# Binding the strand edge of an IS200-like transposase domain

A methionine stands out at this site, sitting on a target strand where binder side chains can close around it. The target is a bacterial transposase IS200-like domain-containing protein, and the starting design is an 83-residue minibinder. Every structure here is a computed model of the complex, and every binding outcome is a prediction drawn from such models, with nothing measured.

Target sequence: MARPLRIQHEGAFYHVTSRGNERKRIFFSKADYDRFKTYLEEAREKYAYRLHCYVLMPNHYHLLIETPGGNLSKVMHYINGSYTNYINRRKGRTGHLFQYPWGQPLT

Starting binder: QEEKETVIIKEGNTTLKVVIKDKEIKVILKEDGIELEGPPEPVDVEEGEIYYFWVFVKKTGLEYEFELTSNLKLKVKVRRRKQ

In silico complex, binder last:
Amino acid sequence: MARPLRIQHEGAFYHVTSRGNERKRIFFSKADYDRFKTYLEEAREKYAYRLHCYVLMPNHYHLLIETPGGNLSKVMHYINGSYTNYINRRKGRTGHLFQYPWGQPLT
Amino acid sequence: QEEKETVIIKEGNTTLKVVIKDKEIKVILKEDGIELEGPPEPVDVEEGEIYYFWVFVKKTGLEYEFELTSNLKLKVKVRRRKQ
């Protein structure tokens, strides 16, 4: 194993951050926040994660999230990928919106 | 002395604190002794602009819409959000 797995428990909790590249804004209007919230719900339906809270700021967001299936990477790729596609189409952009990898701040 | 605005919202065991200081904003959420704290974010609000941010807490079902204007006054709208 190239890296030890820190969390292998069923129902592991994660404090996750995701921010725009070069600290640029990721939310530009109320509609953008609403679309992001839609992708949160879609990801929940697809991957059965549990959302405990979110903080959505213009250039980053935080989630407190529980992933019973240990599928955090799939959840985050769906959320960030879907939202990036929306923003790129809306703003005539190409490429990545979010800094990779998304962060898991130590608690 | 620098301007400071602090808004504290308490619901059950949840405390939401929003601090505006030195033209930066910080959001702190405590729930059952667990604290989520975002990094400070610069507040650069032009006249006529509104700086928006949202906080949702599943345990209460409440979503907070924060609106900050150029005079650094913070307005809060609260709604119940469906899961």

The methionine is target Met57. Binder Ile25, Val27 and Phe53 pack against it, while the binder's fifth strand pairs with the backbone of target His52, Tyr54 and Leu56. Alongside lies a helical stretch of the target carrying Lys30, Tyr33 and Lys37. Mutations use binder numbering, and each mutant is built on the running best and compared with it.

## Around Met57

It seems that the E41M+Y51I+K58P mutant binds less strongly than the starting design in the prediction. In the starting design, binder Glu41 packs against target Met57 and Asn59 and hydrogen-bonds to His60. Binder Tyr51 rests on target Pro58, and binder Lys58 pairs its backbone with target His52. The mutant has no reliable pose. Methionine cannot replace a carboxylate's hydrogen bonding and proline lacks a backbone NH, but no single mutation can be blamed. None is kept.

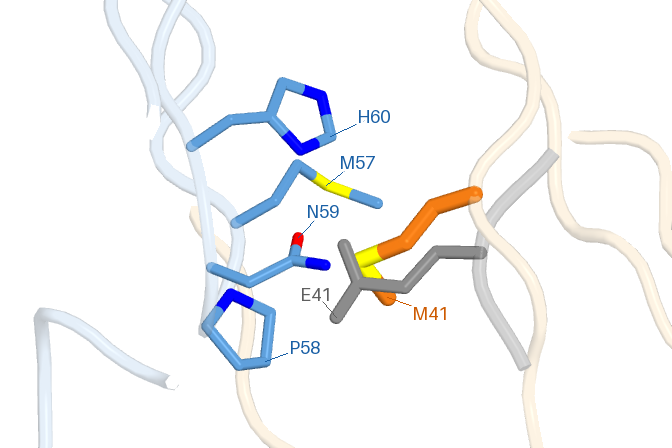
E41M beside target Met57, Pro58, Asn59 and His60, with the old side chain in gray, the new one in orange and target residues in blue. Dashes in these pictures mark polar contacts in a single prediction; the discussion ignores those that don't recur across predictions.

For V27E, the computed outcome is strongly negative for binding. Binder Val27, on the third strand, lies against target Val55 and Met57, and with glutamate there the complex no longer settles into a dependable arrangement. The likely cause is the cost of burying a charge against nonpolar side chains. Valine stays.

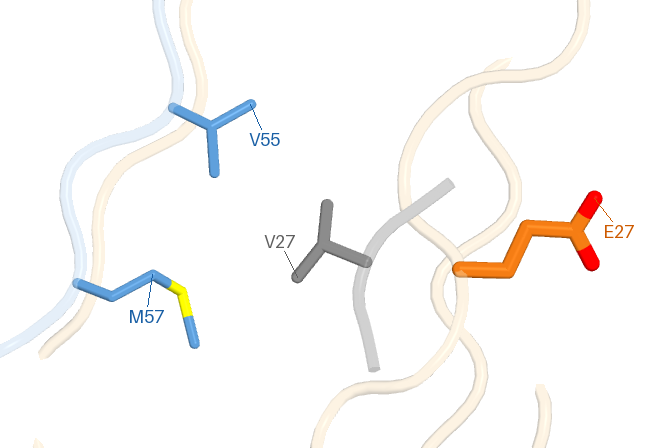
V27E, laid onto the earlier design's pose, beside target Val55 and Met57.

## Lys37 and Tyr54

E63M pushes predicted binding downward. Binder Glu63, on the sixth strand, forms a salt bridge with target Lys37 and a hydrogen bond with Tyr54, whereas methionine only grazes them. Binder Phe56 also loses its packing on target Leu51, and binder Arg81 its hydrogen bond to Tyr54. This polar spot appears to need a carboxylate, so Glu63 remains.

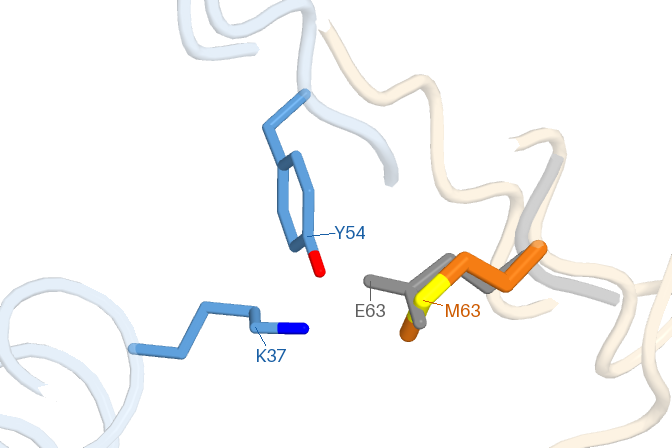
E63M beside target Lys37 and Tyr54.

Predicted affinity for F56I is essentially unaltered. Binder Phe56, on the pairing strand, covers target Leu51 and Tyr54. Isoleucine keeps the packing and backbone hydrogen bond with Tyr54, while binder Lys58 takes over the Leu51 contact. The hydrogen bonds from binder Glu63 and Arg81 to Tyr54 disappear at no evident net cost, hinting that Glu63 matters mainly for its salt bridge. The mutation is not adopted.

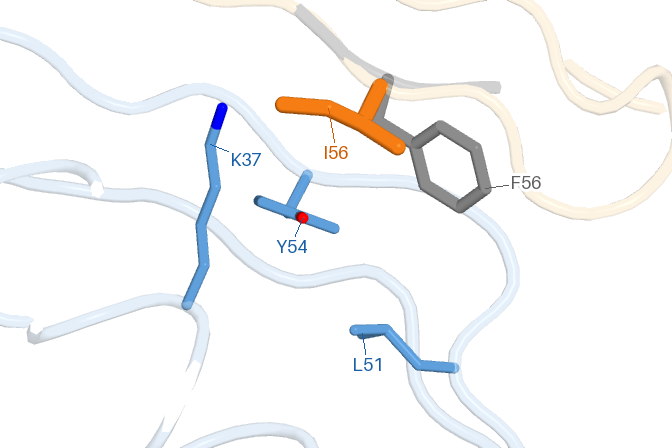
F56I beside target Lys37, Leu51 and Tyr54.

The F56L mutant seems, as modeled, to bind about as strongly as the running best. Leucine also preserves the backbone pairing and packing with target Tyr54, while the Leu51 contact and the hydrogen bond from binder Arg81 are lost. Both substitutions suggest that a medium-sized hydrophobic side chain is enough here. With nothing gained, Phe56 stays.

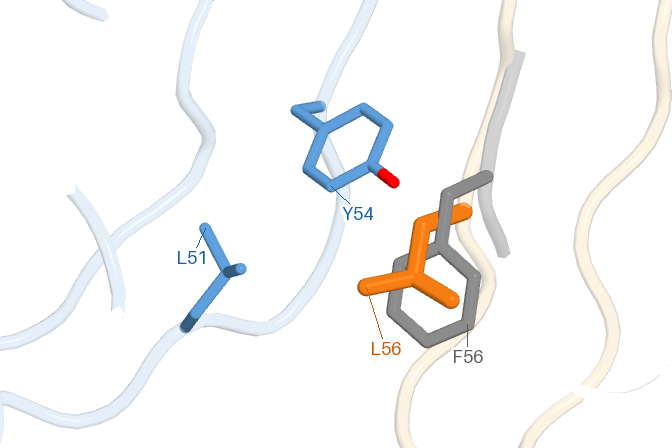
F56L beside target Leu51 and Tyr54.

## The binder's loops and the His15 patch

The computed outcome for V43Y is positive for binding. Position 43 lies in a binder loop, and neither valine nor tyrosine touches the target consistently, so the contacts do not explain the gain. V43Y is carried forward as the running best.

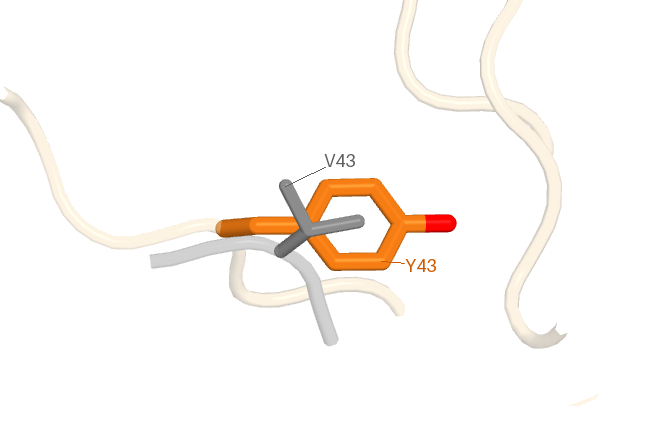
V43Y, with no target residue close enough to be drawn.

L36Q+E49D+R81K pushes predicted binding sharply downward. In the running best, binder Leu36 on the fourth strand packs against target His15 and Leu64, and binder Glu49 forms a salt bridge with target Arg25. Binder Arg81 hydrogen-bonds to target Tyr54 and leans on Lys37 despite their like charges. The mutant yields no trustworthy pose. A polar amide may suit the Leu36 patch poorly, and the shorter side chains may miss their partners, but these effects cannot be separated. All are discarded.

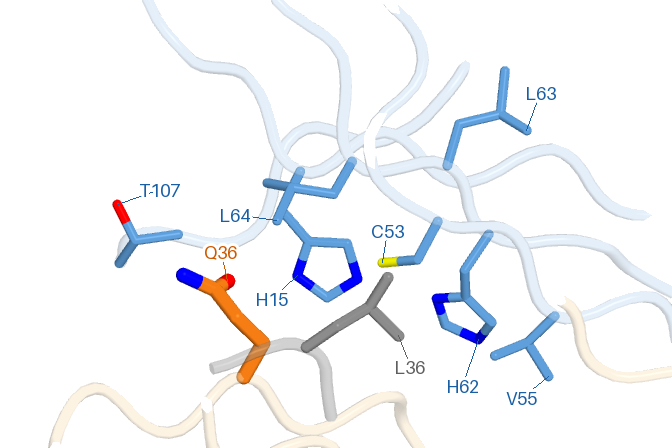
L36Q, laid onto the earlier design's pose, near target His15, Cys53, Val55, His62 and Leu64.

## Between the pairing strand and Tyr33

Predicted affinity for W54V is improved. Binder Trp54 spreads across target Lys30, Tyr33 and Lys37. Valine keeps only the packing on Tyr33 and the backbone hydrogen bond with target Leu56, and the salt bridge to Lys30 passes from binder Glu65 to Glu67. Valine favors strand geometry, and its smaller size may let the charged groups nearby pair more comfortably. A larger contact surface is thus no guarantee of a better prediction. W54V joins V43Y in the running best.

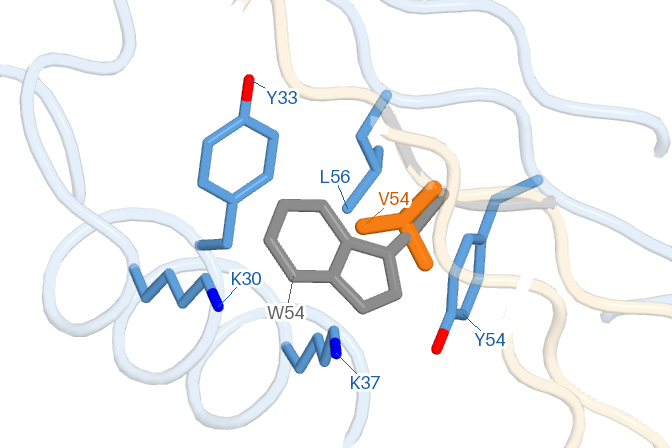
W54V beside target Lys30, Tyr33, Lys37, Tyr54 and Leu56.

## The binder's second and third strands

In the model, T14I seems to bind about as strongly as the running best. Neither threonine nor isoleucine at this second-strand position holds a contact with the target. Binder Leu36 loses its packing on target Leu64 without an apparent penalty. Thr14 is retained.

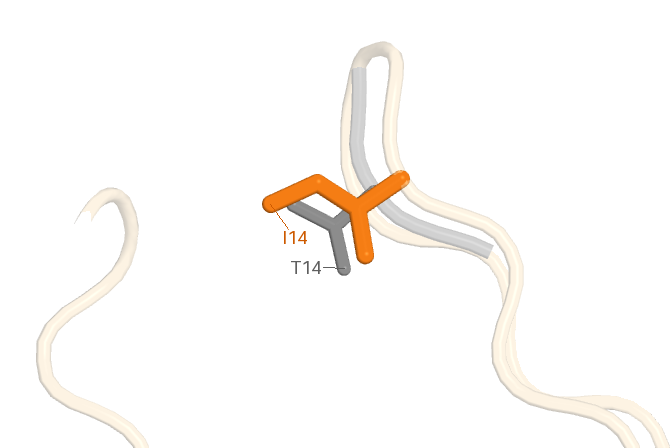
T14I, with no target residue near enough to show.

Computed on the running best that now carries V43Y+W54V, V27E is strongly negative for binding. As before, the packing of binder Val27 on target Val55 and Met57 gives way to an uncertain pose. The same result in both backgrounds supports the inference that this position needs a nonpolar side chain, and valine again stays.

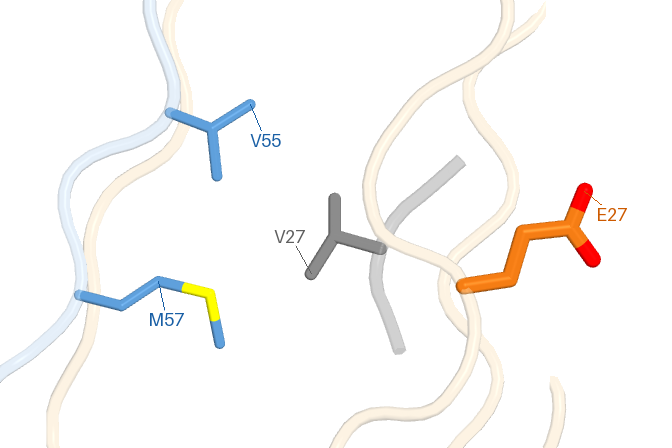
V27E, superimposed on the preceding design's pose, with target Val55 and Met57.

## The helical face and the pairing strand

R79L moves predicted binding essentially nowhere. Binder Arg79, on the seventh strand, sits close to the like charge of target Lys37. Leucine removes that charge but finds no lasting contact of its own. Any repulsion is probably mild, perhaps screened by solvent, and the mutation is not taken up.

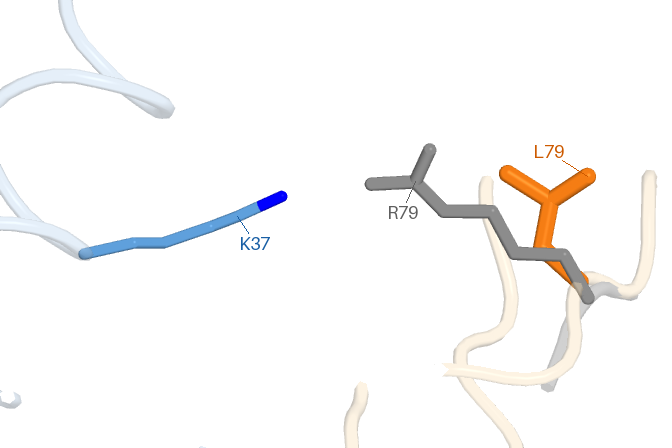
R79L near target Lys37.

Predicted affinity for Y51V+V54K+V57M is severely compromised. Binder position 51 keeps its contact with target Pro58 but loses Met57. Binder Lys54 retains valine's contacts with target Tyr33 and Leu56, yet brings a positive charge near Lys37. Position 57 only brushes target His52 and Cys53, before and after.

The pose shifts, and binder Glu67 loses its salt bridge to target Lys30. Binder Tyr43 now packs on target Pro58 and Asn59, and binder Glu49 pairs with target Arg25, evidently without compensating. Repulsion and lost packing are both plausible causes, though neither is isolated. The running best is unchanged.

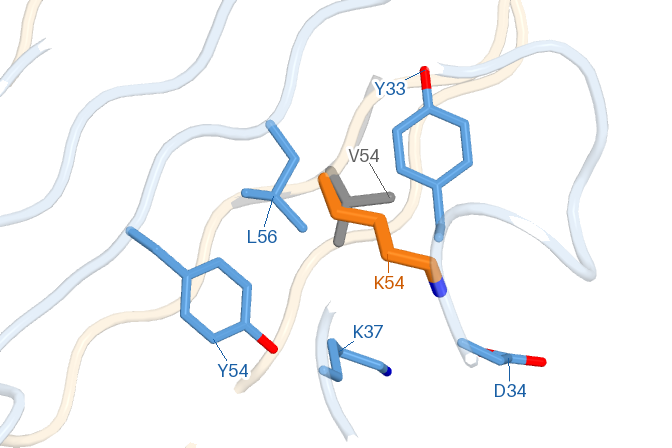
V54K beside target Tyr33, Asp34, Lys37, Tyr54 and Leu56.

The E37Q+P39N+V54W mutant seems, by prediction, to bind less strongly than the running best. Binder Glu37 and Pro39 lose their faint contacts with target His15 and Arg19, respectively. The restored tryptophan spreads over target Lys30, Tyr33, Lys37 and Leu56, and the Lys30 salt bridge returns from binder Glu67 to Glu65. Binder Lys77 also approaches the like charge of Lys30, and binder Tyr51 leaves target Met57. This agrees with the earlier preference for valine, although the other mutations may contribute. None is kept.

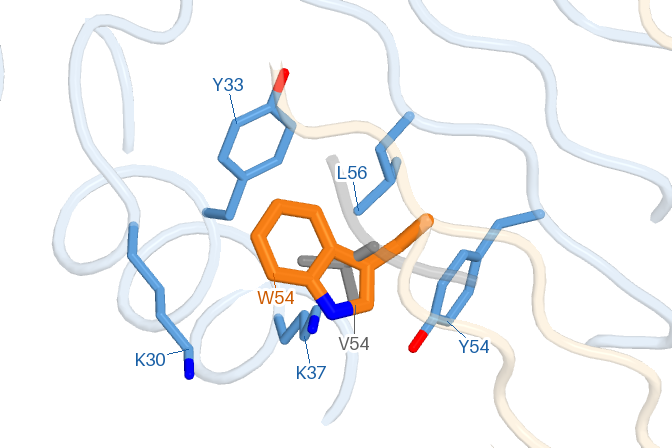
V54W beside target Lys30, Tyr33, Lys37, Tyr54 and Leu56.

For E67D, the computed outcome is strongly negative for binding. Binder Glu67, on the sixth strand, forms the salt bridge with target Lys30, while aspartate makes no stable contact. The charge is the same but the side chain is one methylene shorter, so reach appears to matter. Glu67 stays.

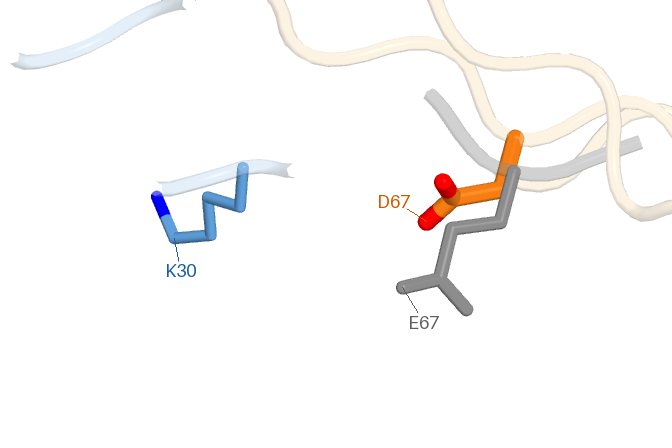
E67D near target Lys30.

## Around Cys53 and His62

V57L pushes predicted binding downward. At this position on the binder's pairing strand, valine and leucine alike make only glancing contact with target His52 and Cys53, which leaves the loss unexplained. Valine's β-branching may support the strand better, and it is retained.

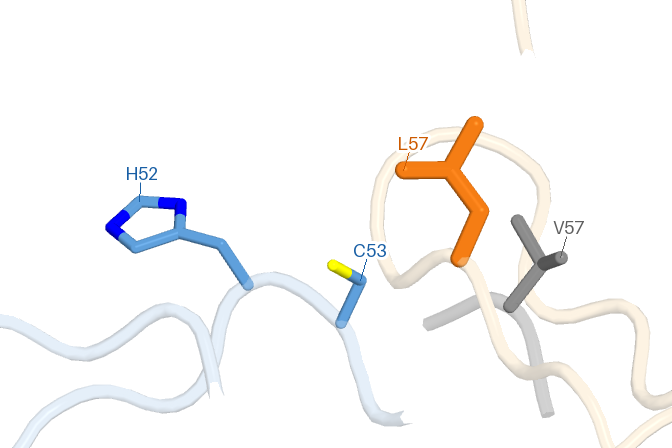
V57L near target His52 and Cys53.

Predicted affinity for D22G+E31L+G38N is improved. Binder position 22, in a loop, stays clear of the target. On the third strand, binder Glu31 has no steady contact, whereas Leu31 packs on target Cys53 alongside binder Leu29. Binder Gly38 scarcely reaches target His62, whereas Asn38 packs against it and forms a hydrogen bond. Both new contacts make chemical sense, and the mutant also sheds negative charge, but credit belongs to the set as a whole. All are carried forward.

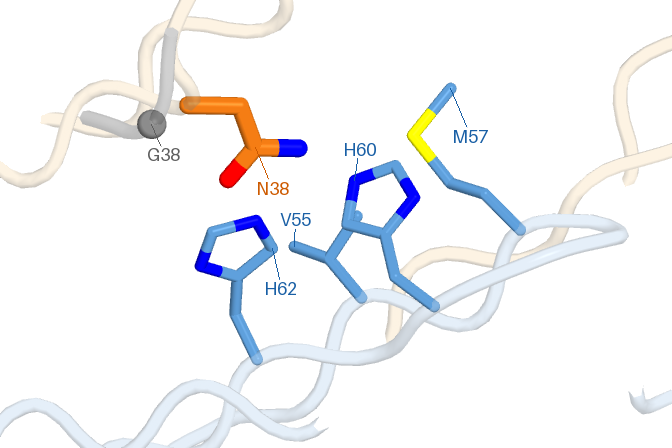
G38N beside target Val55, Met57, His60 and His62.

## The assembled interface

The best design overall carries D22G+E31L+G38N+V43Y+W54V. It is predicted to bind far better than the starting design, with a confidently modeled interface.

Final binder: QEEKETVIIKEGNTTLKVVIKGKEIKVILKLDGIELENPPEPYDVEEGEIYYFVVFVKKTGLEYEFELTSNLKLKVKVRRRKQ

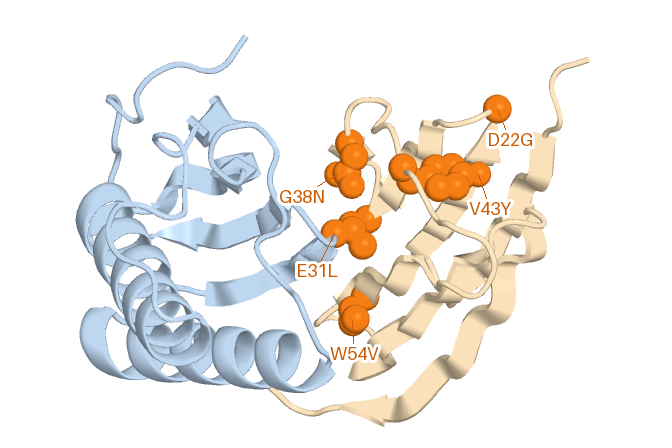
The whole final complex, with the target in pale blue, the binder in pale orange and side chains that differ from the start as orange spheres.

The predictions favor a binder strand paired with the backbone of target His52, Tyr54 and Leu56, backed by nonpolar packing on Val55 and Met57. Binder Val27 is central to that packing, with Ile25, Tyr51, Phe53 and Val55 also in contact. Along the pairing strand, valine is preferred to tryptophan at binder position 54 and to leucine at 57, while 56 accepts phenylalanine, isoleucine or leucine.

The target's Lys37 and Lys30 are best met by glutamates at binder positions 63 and 67. In the final model, binder Glu41 also forms salt bridges with target Arg19 and Arg23. Leucine against target Cys53 and asparagine against His62 are favored as part of a group, and binder Tyr43 helps for reasons the contacts do not reveal.

The models argue most clearly against placing a charge at binder position 27, shortening Glu67 or making position 63 nonpolar. Proline at 58, glutamine at 36 and lysine at 54 also deserve caution, though each appears only in a combination predicted to weaken binding.